# Nanobody mutations against a DNA-binding response regulator

The nanobody covered a patch of a DNA-binding response regulator where hydrophobic helical side chains lay beside acidic residues and adjoining loops. All structures and effects described here came from computation, with nothing measured experimentally.

Target sequence: MAKKNILVIEDNHAILDVITLILESEAFNVAGLNKGADFIDHVQEFNPDVIIMDIMLPDIDGRVLLKELKETPSTSHIPVLMISARYNSTNYTLDGISADDFMAKPFNIDELMDKIYALLKK

Starting nanobody: ELQLVESGGGLVQAGGSLTVSCAASGRTFGINKMGWSRQAPGKERELVAVIDNGGKPVYADTVKGRFTISRDNAKNTLYLQMNSLKPEDTAMYYCAAWDASTDWYAYWGQGTQVTVSG

Predicted complex (target, then binder):
Amino acid sequence: MAKKNILVIEDNHAILDVITLILESEAFNVAGLNKGADFIDHVQEFNPDVIIMDIMLPDIDGRVLLKELKETPSTSHIPVLMISARYNSTNYTLDGISADDFMAKPFNIDELMDKIYALLKK
Amino acid sequence: ELQLVESGGGLVQAGGSLTVSCAASGRTFGINKMGWSRQAPGKERELVAVIDNGGKPVYADTVKGRFTISRDNAKNTLYLQMNSLKPEDTAMYYCAAWDASTDWYAYWGQGTQVTVSG
């Protein structure tokens, strides 16, 4: 019964608000970042059980953050759901690094929740 | 040029009910989600309810069980039925739409005032 922690990195405040509402309605603890600065520090402080991350961020490509996360031993186990309007599940990778799952924008509420629960079962 | 026009706000006593409406006109294709936000004086705007194209609703904990969001696709109209109203529900209520075809641009109406007395 400890609530699971979900960290969301999304620069569009309207999308971040919707994702936060959906996840909080499912009793998750949610933290949001609107840029990639200090990403690893935020991950270590919040200790997320799942990360949702947009590829298109104002300061950095989210795939670079994914690589950093997966190459850092203390955080490499954390499941990541990548989201994007520009890429799809077959062409989003950078340097052969894949997220644990991918979700295209637009998404519906059931699609988001199905993917989050699937990642939490791992 | 999506346009959102809210209506139905007013003064209501605590414990009462009120329905606010949002008429959507112009380009409605590409809208993925619609919802309601509210802003009380001196407070930050908060999202209170969202509904997607399939009619799946999600509510903030502060209104869950008391508010019902619905949409009538034939009329391009969004509704928020508010029951068991409390003074803390006093706010300007804004209709919102999220258009995925334009990088998730959010459209907002001008708002309708709901005031709960007592």
């Amino acid at each position: 019964m400890a609530k699971k922690n979900i960290l969301v990195i999304e620069d569009n405040h309207a999308i971040l608000d919707v994702i936060t509402l959906i996840l909080e309605s499912e009793a998750f603890n949610v933290a949001g970042l609107n840029k990639g600065a200090d990403f690893i520090d935020h991950v270590q402080e919040f200790n997320p059980d799942v990360i949702i991350m947009d590829i298109m961020l104002p300061d950095i490509d989210g795939r670079v953050l994914l690589k950093e996360l997966k190459e850092t031993p203390s955080t490499s186990h954390i499941p990541v759901l990548m989201i994007s309007a520009r890429y799809n599940s077959t062409n989003y990778t950078l340097d052969g690094i894949s997220a644990d799952d991918f979700m295209a924008k637009p998404f519906n509420i059931d699609e988001l929740m199905d993917k989050i629960y699937a990642l939490l079962k791992k | 040029e999506l346009q959102l026009v809210e209506s139905g706000g007013g003064l209501v006593q605590a414990g009462g009910s009120l329905t606010v409406s949002c008429a959507a006109s112009g380009r409605t294709f590409g809208i993925n989600k619609m919802g309601w936000s509210r802003q009380a004086p001196g407070k930050e705007r908060e999202l209170v309810a969202v509904i997607d194209n399939g009619g799946k609703p999600v509510y903030a904990d502060t209104v869950k069980g008391r508010f019902t969001i619905s949409r009538d696709n034939a009329k391009n109209t969004l509704y928020l039925q508010m029951n068991s109203l409390k003074p803390e529900d006093t706010a300007m209520y804004y209709c919102a739409a999220w258009d995925a075809s334009t990088d998730w641009y959010a459209y907002w109406g001008q708002g309708t005032q709901v005031t709960v007395s007592g």

Numbering is sequential along each chain and follows no antibody scheme. All mutations were in the nanobody, and each round was built on and compared with the reference, the best design up to that point.

## Round 1: Asn32Asp/Val50Ile/Lys56Phe/Trp98Val

Asn32Asp/Val50Ile/Lys56Phe/Trp98Val made predicted binding much weaker, and the variant could not be placed reliably. Lys56 had formed a salt bridge with target Asp110, and Trp98 had covered target Ala14 and Val18. Removing that charge and that large ring may both have contributed.

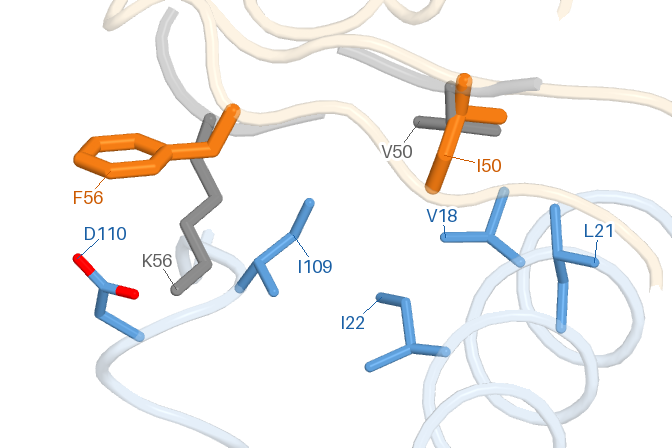
Val50Ile and Lys56Phe near target Leu21, Ile109 and Asp110, with old side chains gray, new ones orange and target residues blue. Here and below, any dashes link polar atoms that lie close in one sampled model; only those that persist from model to model count as bonds in the text.

## Round 2: Val50Tyr/Ala100Tyr

With Val50Tyr/Ala100Tyr, predicted binding was greatly reduced. The small original side chains had rested on target Leu21 and Pro106, respectively. Tyrosine may have been too bulky at either site, although no dependable complex emerged to show this.

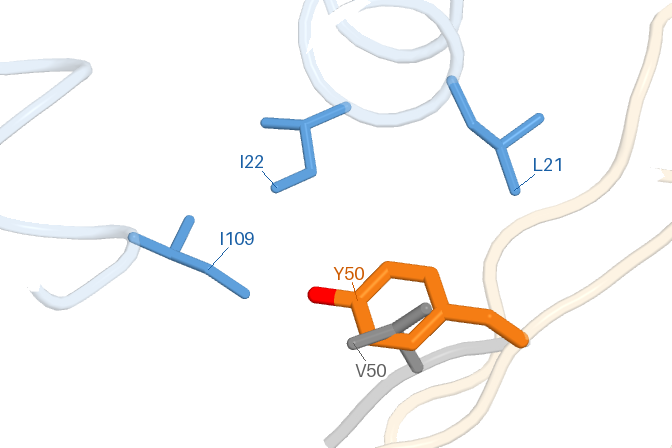
Val50Tyr beside target Leu21, Ile22 and Ile109.

## Round 3: Asn32Phe/Trp98Phe/Asp103Ser/Trp104Lys

Asn32Phe/Trp98Phe/Asp103Ser/Trp104Lys gave far weaker predicted binding and an uncertain pose. Both interface tryptophans of CDR3 were replaced, including Trp104, which had lain across target Ile15, Lys105, Pro106 and Phe107. The loss could not be assigned to any one mutation.

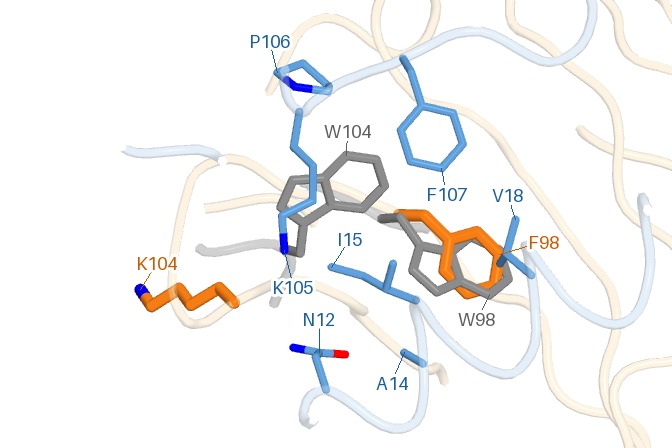
Trp98Phe and Trp104Lys with target Ala14, Ile15, Val18 and Pro106.

## Round 4: Val50Thr/Lys56Asn

After Val50Thr/Lys56Asn, predicted binding was sharply reduced, with no trustworthy placement. Threonine brought a hydroxyl to a position facing hydrophobic target Leu21, and neutral asparagine could not keep the salt bridge to target Asp110. Either could have been costly.

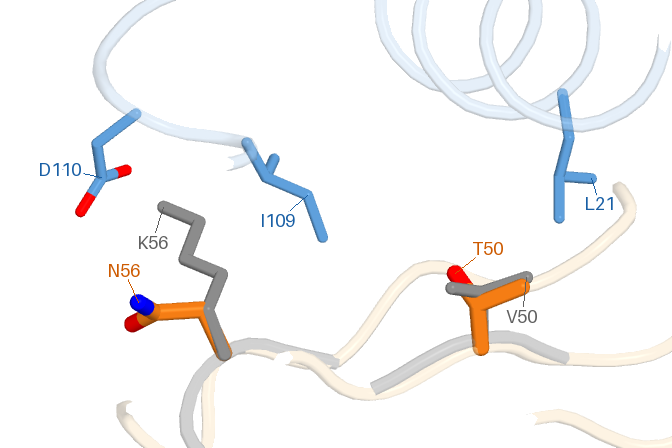
Val50Thr and Lys56Asn, overlaid on the reference pose, near target Leu21, Ile109 and Asp110.

## Round 5: Trp104Gln/Tyr105Lys

Trp104Gln/Tyr105Lys made predicted binding much stronger and became the reference. Gln104 kept the tryptophan's contacts with target Ile15 and Pro106 but gave up target Lys105 and Phe107. The nanobody's new Lys105 only grazed target Asn12, whereas the tyrosine had made no lasting contact.

Elsewhere, nanobody Lys33 gained packing against target Phe107, and Val50 against target Val18. A slimmer residue at 104 may have let the interface settle differently, but the two mutations were not tested separately.

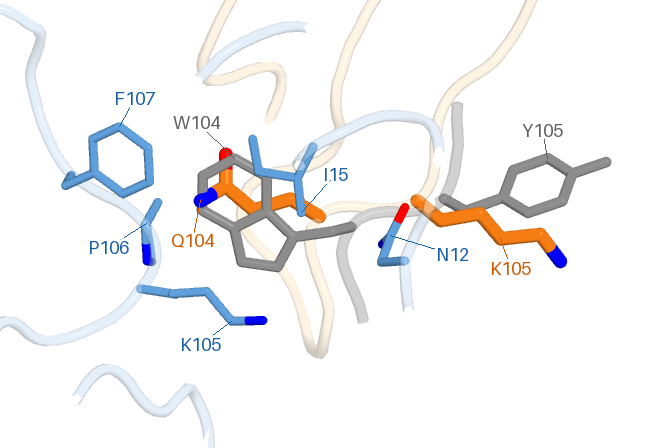
Trp104Gln and Tyr105Lys near target Asn12, Ile15, Pro106 and Phe107.

## Round 6: Asp52Thr/Asp103Met

Asp52Thr/Asp103Met left predicted binding far weaker and the pose unresolved. Asp52 had hydrogen-bonded to the backbone of target Ile109, a role threonine might fill poorly. Asp103 had bonded to target Asn12 through its own backbone, so the effect of methionine was harder to infer.

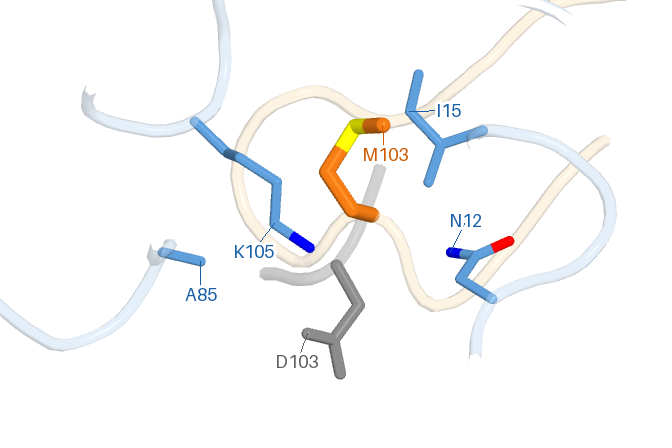
Asp103Met, overlaid on the reference pose, near target Asn12, Ile15 and Ala85.

## Round 7: Lys56Leu/Tyr59Phe/Asp103Asn/Ala106Met

For Lys56Leu/Tyr59Phe/Asp103Asn/Ala106Met, predicted binding was greatly reduced. Tyr59 and Ala106 had only brushed the target, while Lys56 had paired with target Asp110. Losing that charge was a plausible cause, though the modelled complex was too uncertain to confirm it.

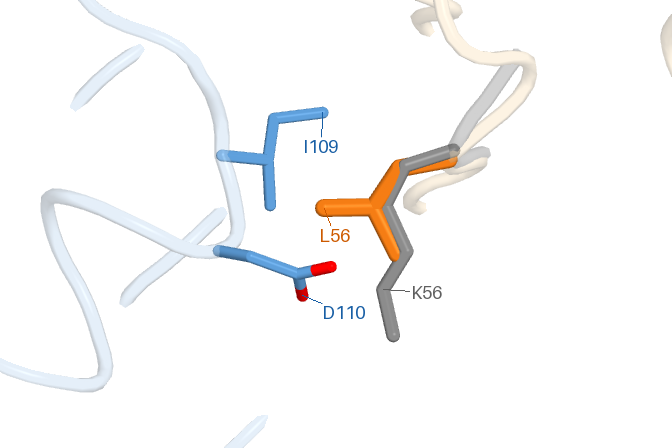
Lys56Leu, overlaid on the reference pose, beside target Ile109 and Asp110.

## Round 8: Lys56Arg/Val58Ile/Asp103Pro/Gln104Phe

Lys56Arg/Val58Ile/Asp103Pro/Gln104Phe produced much weaker predicted binding, without a credible pose. Arginine preserved the charge at 56, but isoleucine added bulk where Val58 had met target Leu21, Ile22 and Ile109. Proline and phenylalanine may also have reshaped CDR3 near target Asn12 and Ile15.

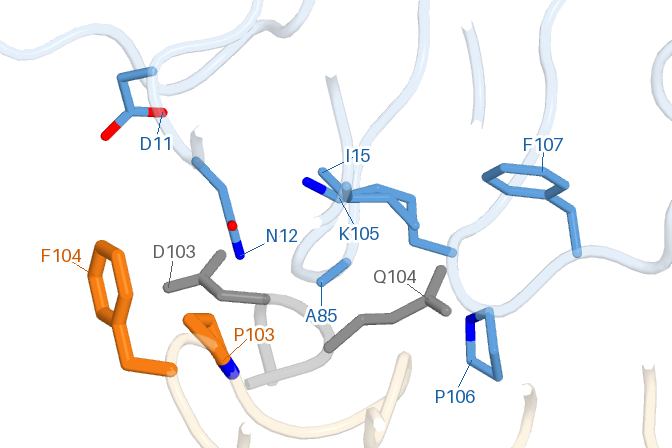
Gln104Phe and Asp103Pro, overlaid on the reference pose, near target Asn12, Ile15 and Pro106.

## Round 9: Asp52Leu/Ala100Phe

With Asp52Leu/Ala100Phe, predicted binding was far weaker and the nanobody's position was unclear. A leucine side chain could not reproduce the hydrogen bond from Asp52 to target Ile109. Phenylalanine may have crowded the spot where Ala100 had met target Pro106.

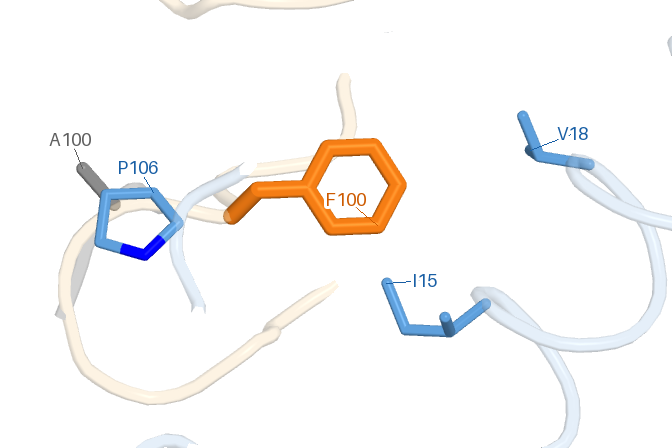
Ala100Phe with target Ile15, Val18 and Pro106.

## Round 10: Asn32Glu/Trp98Val/Asp103Thr/Ala106Trp

Asn32Glu/Trp98Val/Asp103Thr/Ala106Trp reduced predicted binding severely and yielded no reliable complex. Valine lacked the indole ring with which Trp98 had covered target Ala14 and Val18. A tryptophan at 106, also near target Ala14, apparently did not compensate.

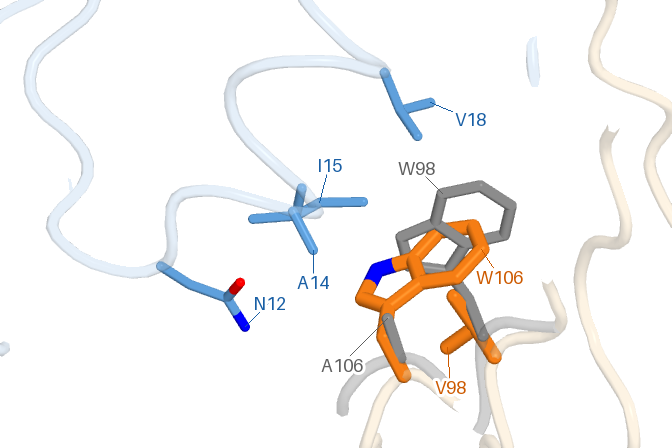
Trp98Val and Ala106Trp, overlaid on the reference pose, near target Ala14, Ile15 and Val18.

## Round 11: Asn32His/Lys56Arg

Asn32His/Lys56Arg improved predicted binding, and both mutations were carried forward. His32 kept the asparagine's packing against target Pro106 and added a hydrogen bond to target Asn108. Arg56, like lysine, lay against target Ile109 and formed a salt bridge with target Asp110. The added hydrogen bond offered a likely explanation, but arginine's broader charged group may have helped too.

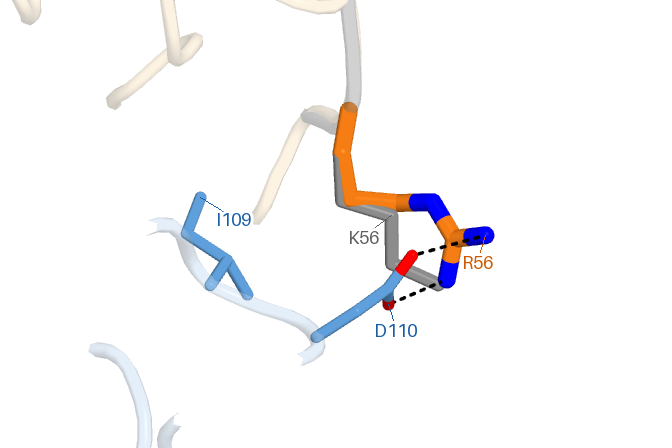
Lys56Arg beside target Ile109 and Asp110.

## Round 12: Asn53Phe/Arg56Thr/Trp98Tyr/Ala100Ser

After Asn53Phe/Arg56Thr/Trp98Tyr/Ala100Ser, predicted binding was much weaker. Thr56 still touched target Ile109 but lost the salt bridge. Tyr98 stayed against target Ala14 and Val18, without the hydrogen bond to the Ala14 backbone or the contact with target Ile15. These losses probably mattered most, since Ser100 still met target Pro106 and Phe53 gave up only a marginal contact with target Asn108.

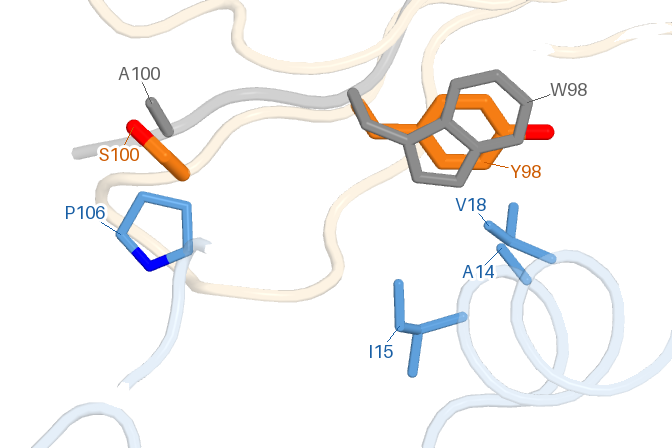
Trp98Tyr and Ala100Ser with target Ala14, Ile15, Val18 and Pro106.

## Round 13: Asn53Ser/Gln104Met

Asn53Ser/Gln104Met greatly reduced predicted binding and left the pose in doubt. Gln104 had rested on target Ile15 and bonded through its backbone to target Asn12, while Asn53 had been peripheral. Methionine could in principle have kept those interactions, so the contacts did not explain the drop.

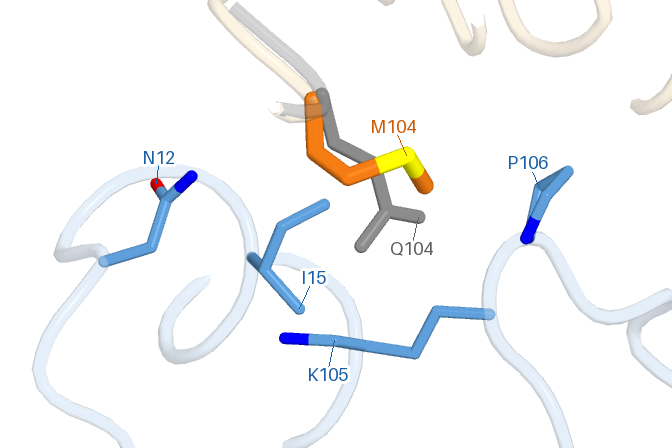
Gln104Met, overlaid on the reference pose, near target Asn12, Ile15 and Pro106.

## Round 14: Phe29Ser/Lys33Met/Asn53Ser/Tyr59Leu

With Phe29Ser/Lys33Met/Asn53Ser/Tyr59Leu, predicted binding was stronger, and the variant became the reference. Lys33 had contacted target Val18 and Phe107 and hydrogen-bonded to the Phe107 backbone. Met33 instead lay against target Val18 and Ile109, while nanobody His32 took over the backbone bond and Arg56 gained a salt bridge to target Glu26.

An uncharged, flexible chain plausibly suited these hydrophobic neighbors. Position 29 stayed off the target and positions 53 and 59 remained marginal, but indirect contributions from them could not be excluded.

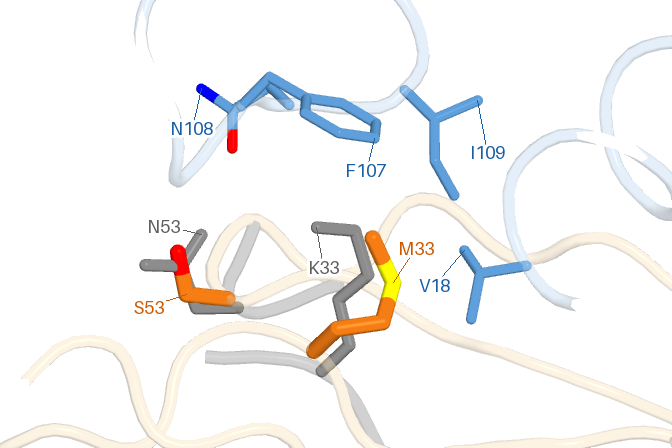
Lys33Met and Asn53Ser near target Val18, Phe107, Asn108 and Ile109.

## Round 15: Arg56Trp/Trp98Thr

Arg56Trp/Trp98Thr weakened predicted binding. Trp56 kept the packing against target Ile109 and Asp110 but lost the salt bridges, and nanobody Asp52 now sat close to the like charge of target Asp110. This suggested that arginine had also offset repulsion between the acids. Thr98 reached only target Ile15, losing target Ala14 and Val18.

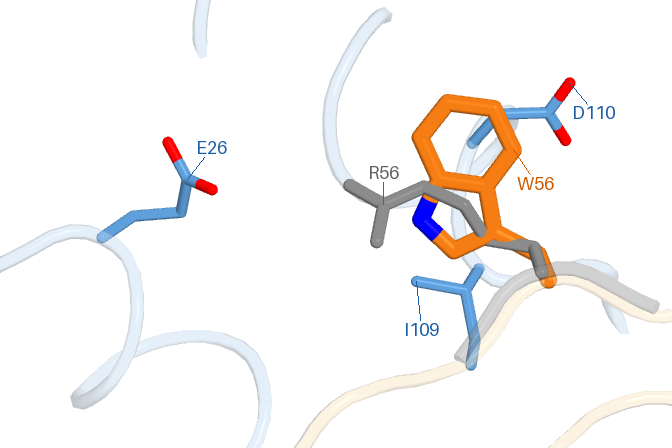
Arg56Trp with target Glu26, Ile109 and Asp110.

## Round 16: Val50Ile/Asp103Trp

For Val50Ile/Asp103Trp, predicted binding was reduced. Ile50 reached beyond target Leu21 to Ile22 and Ile109, and Trp103 spread over target Ile15, Lys105, Pro106 and Phe107, whereas the aspartate had hardly engaged the target. However, nanobody Met33, Asp52 and Ala100 lost their packing against target Val18, Asn108 and Pro106, respectively. The added bulk seemed to win local contacts by displacing established ones.

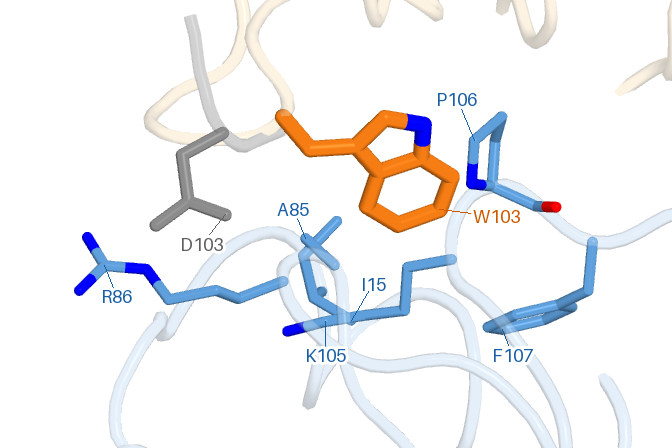
Asp103Trp near target Ile15, Lys105, Pro106 and Phe107.

## Round 17: Asp52Glu/Ala100Arg

Asp52Glu/Ala100Arg gave weaker predicted binding. Glu52 retained the contacts with target Asn108 and Ile109, and Arg100 still met target Pro106. Elsewhere, His32 lost its packing against target Phe107 and its bond to target Asn108, and Arg56 parted from target Glu26. The longer side chains may have nudged their neighbors out of position.

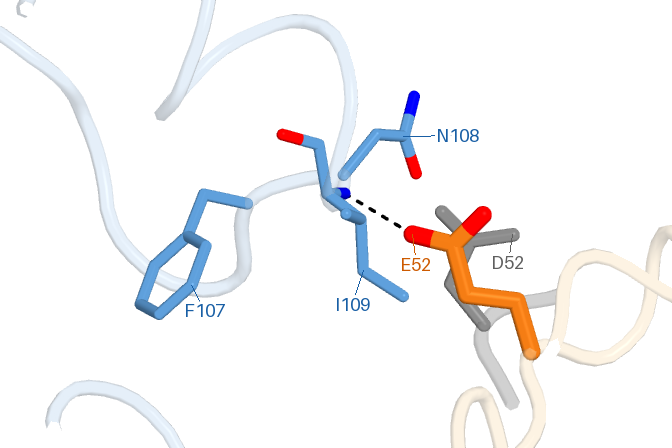
Asp52Glu beside target Phe107, Asn108 and Ile109.

## Round 18: Val58Leu/Gln104Ile

Val58Leu/Gln104Ile reduced predicted binding. Both positions kept their contacts, with Leu58 adding target Ser25 and Ile104 adding target Lys105, and nanobody Ser53 gained a hydrogen bond to target Asn108. But Met33 lost target Ile109 and Arg56 lost its salt bridge to target Glu26, which may have outweighed the gains.

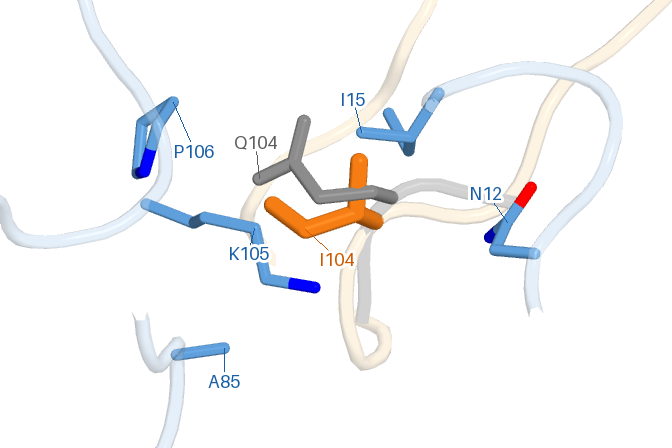
Gln104Ile with target Asn12, Ile15, Lys105 and Pro106.

## The resulting design

The best design came from round 14, and its predicted binding was much stronger than that of the starting nanobody. It carried Phe29Ser/Asn32His/Lys33Met/Asn53Ser/Lys56Arg/Tyr59Leu/Trp104Gln/Tyr105Lys, and its interface was modelled with confidence.

Final nanobody: ELQLVESGGGLVQAGGSLTVSCAASGRTSGIHMMGWSRQAPGKERELVAVIDSGGRPVLADTVKGRFTISRDNAKNTLYLQMNSLKPEDTAMYYCAAWDASTDQKAYWGQGTQVTVSG

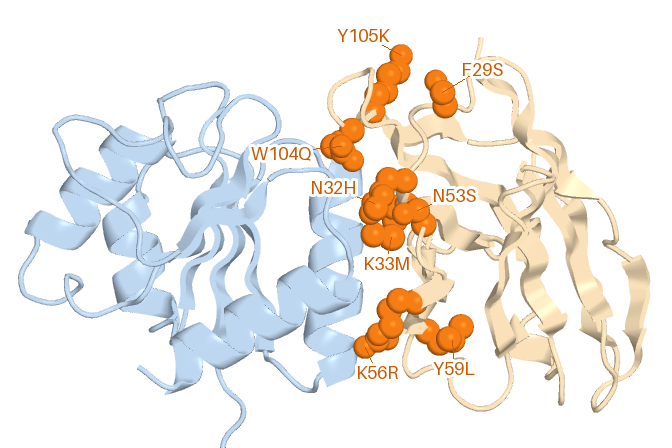
The final complex, with the target pale blue, the nanobody pale orange and side chains that differ from the start as orange spheres.

## What the predictions favored

Against the target's helical patch of Ala14, Ile15, Val18, Leu21, Ile22 and Ile109, the predictions favored hydrophobic nanobody residues: Met33, framework Leu47, compact Val50 and Val58, and Trp98, which also bonded to the target backbone. Along target Pro106 to Ile109, they favored the hydrogen-bonding His32 and Asp52 and a small Ala100. A long, positive Arg56 suited target Glu26 and Asp110, and a medium-sized, polar Gln104 suited the edge near target Asn12 and Ile15.

The changes to avoid, going by the predictions, were removing the charge at 56, replacing Trp98 or Asp52, enlarging positions 50, 58 or 100, and making position 104 hydrophobic. Because mutations always came in groups, these preferences remained inferences. Extra contact at one site did not improve predicted binding when established packing and salt bridges were lost elsewhere.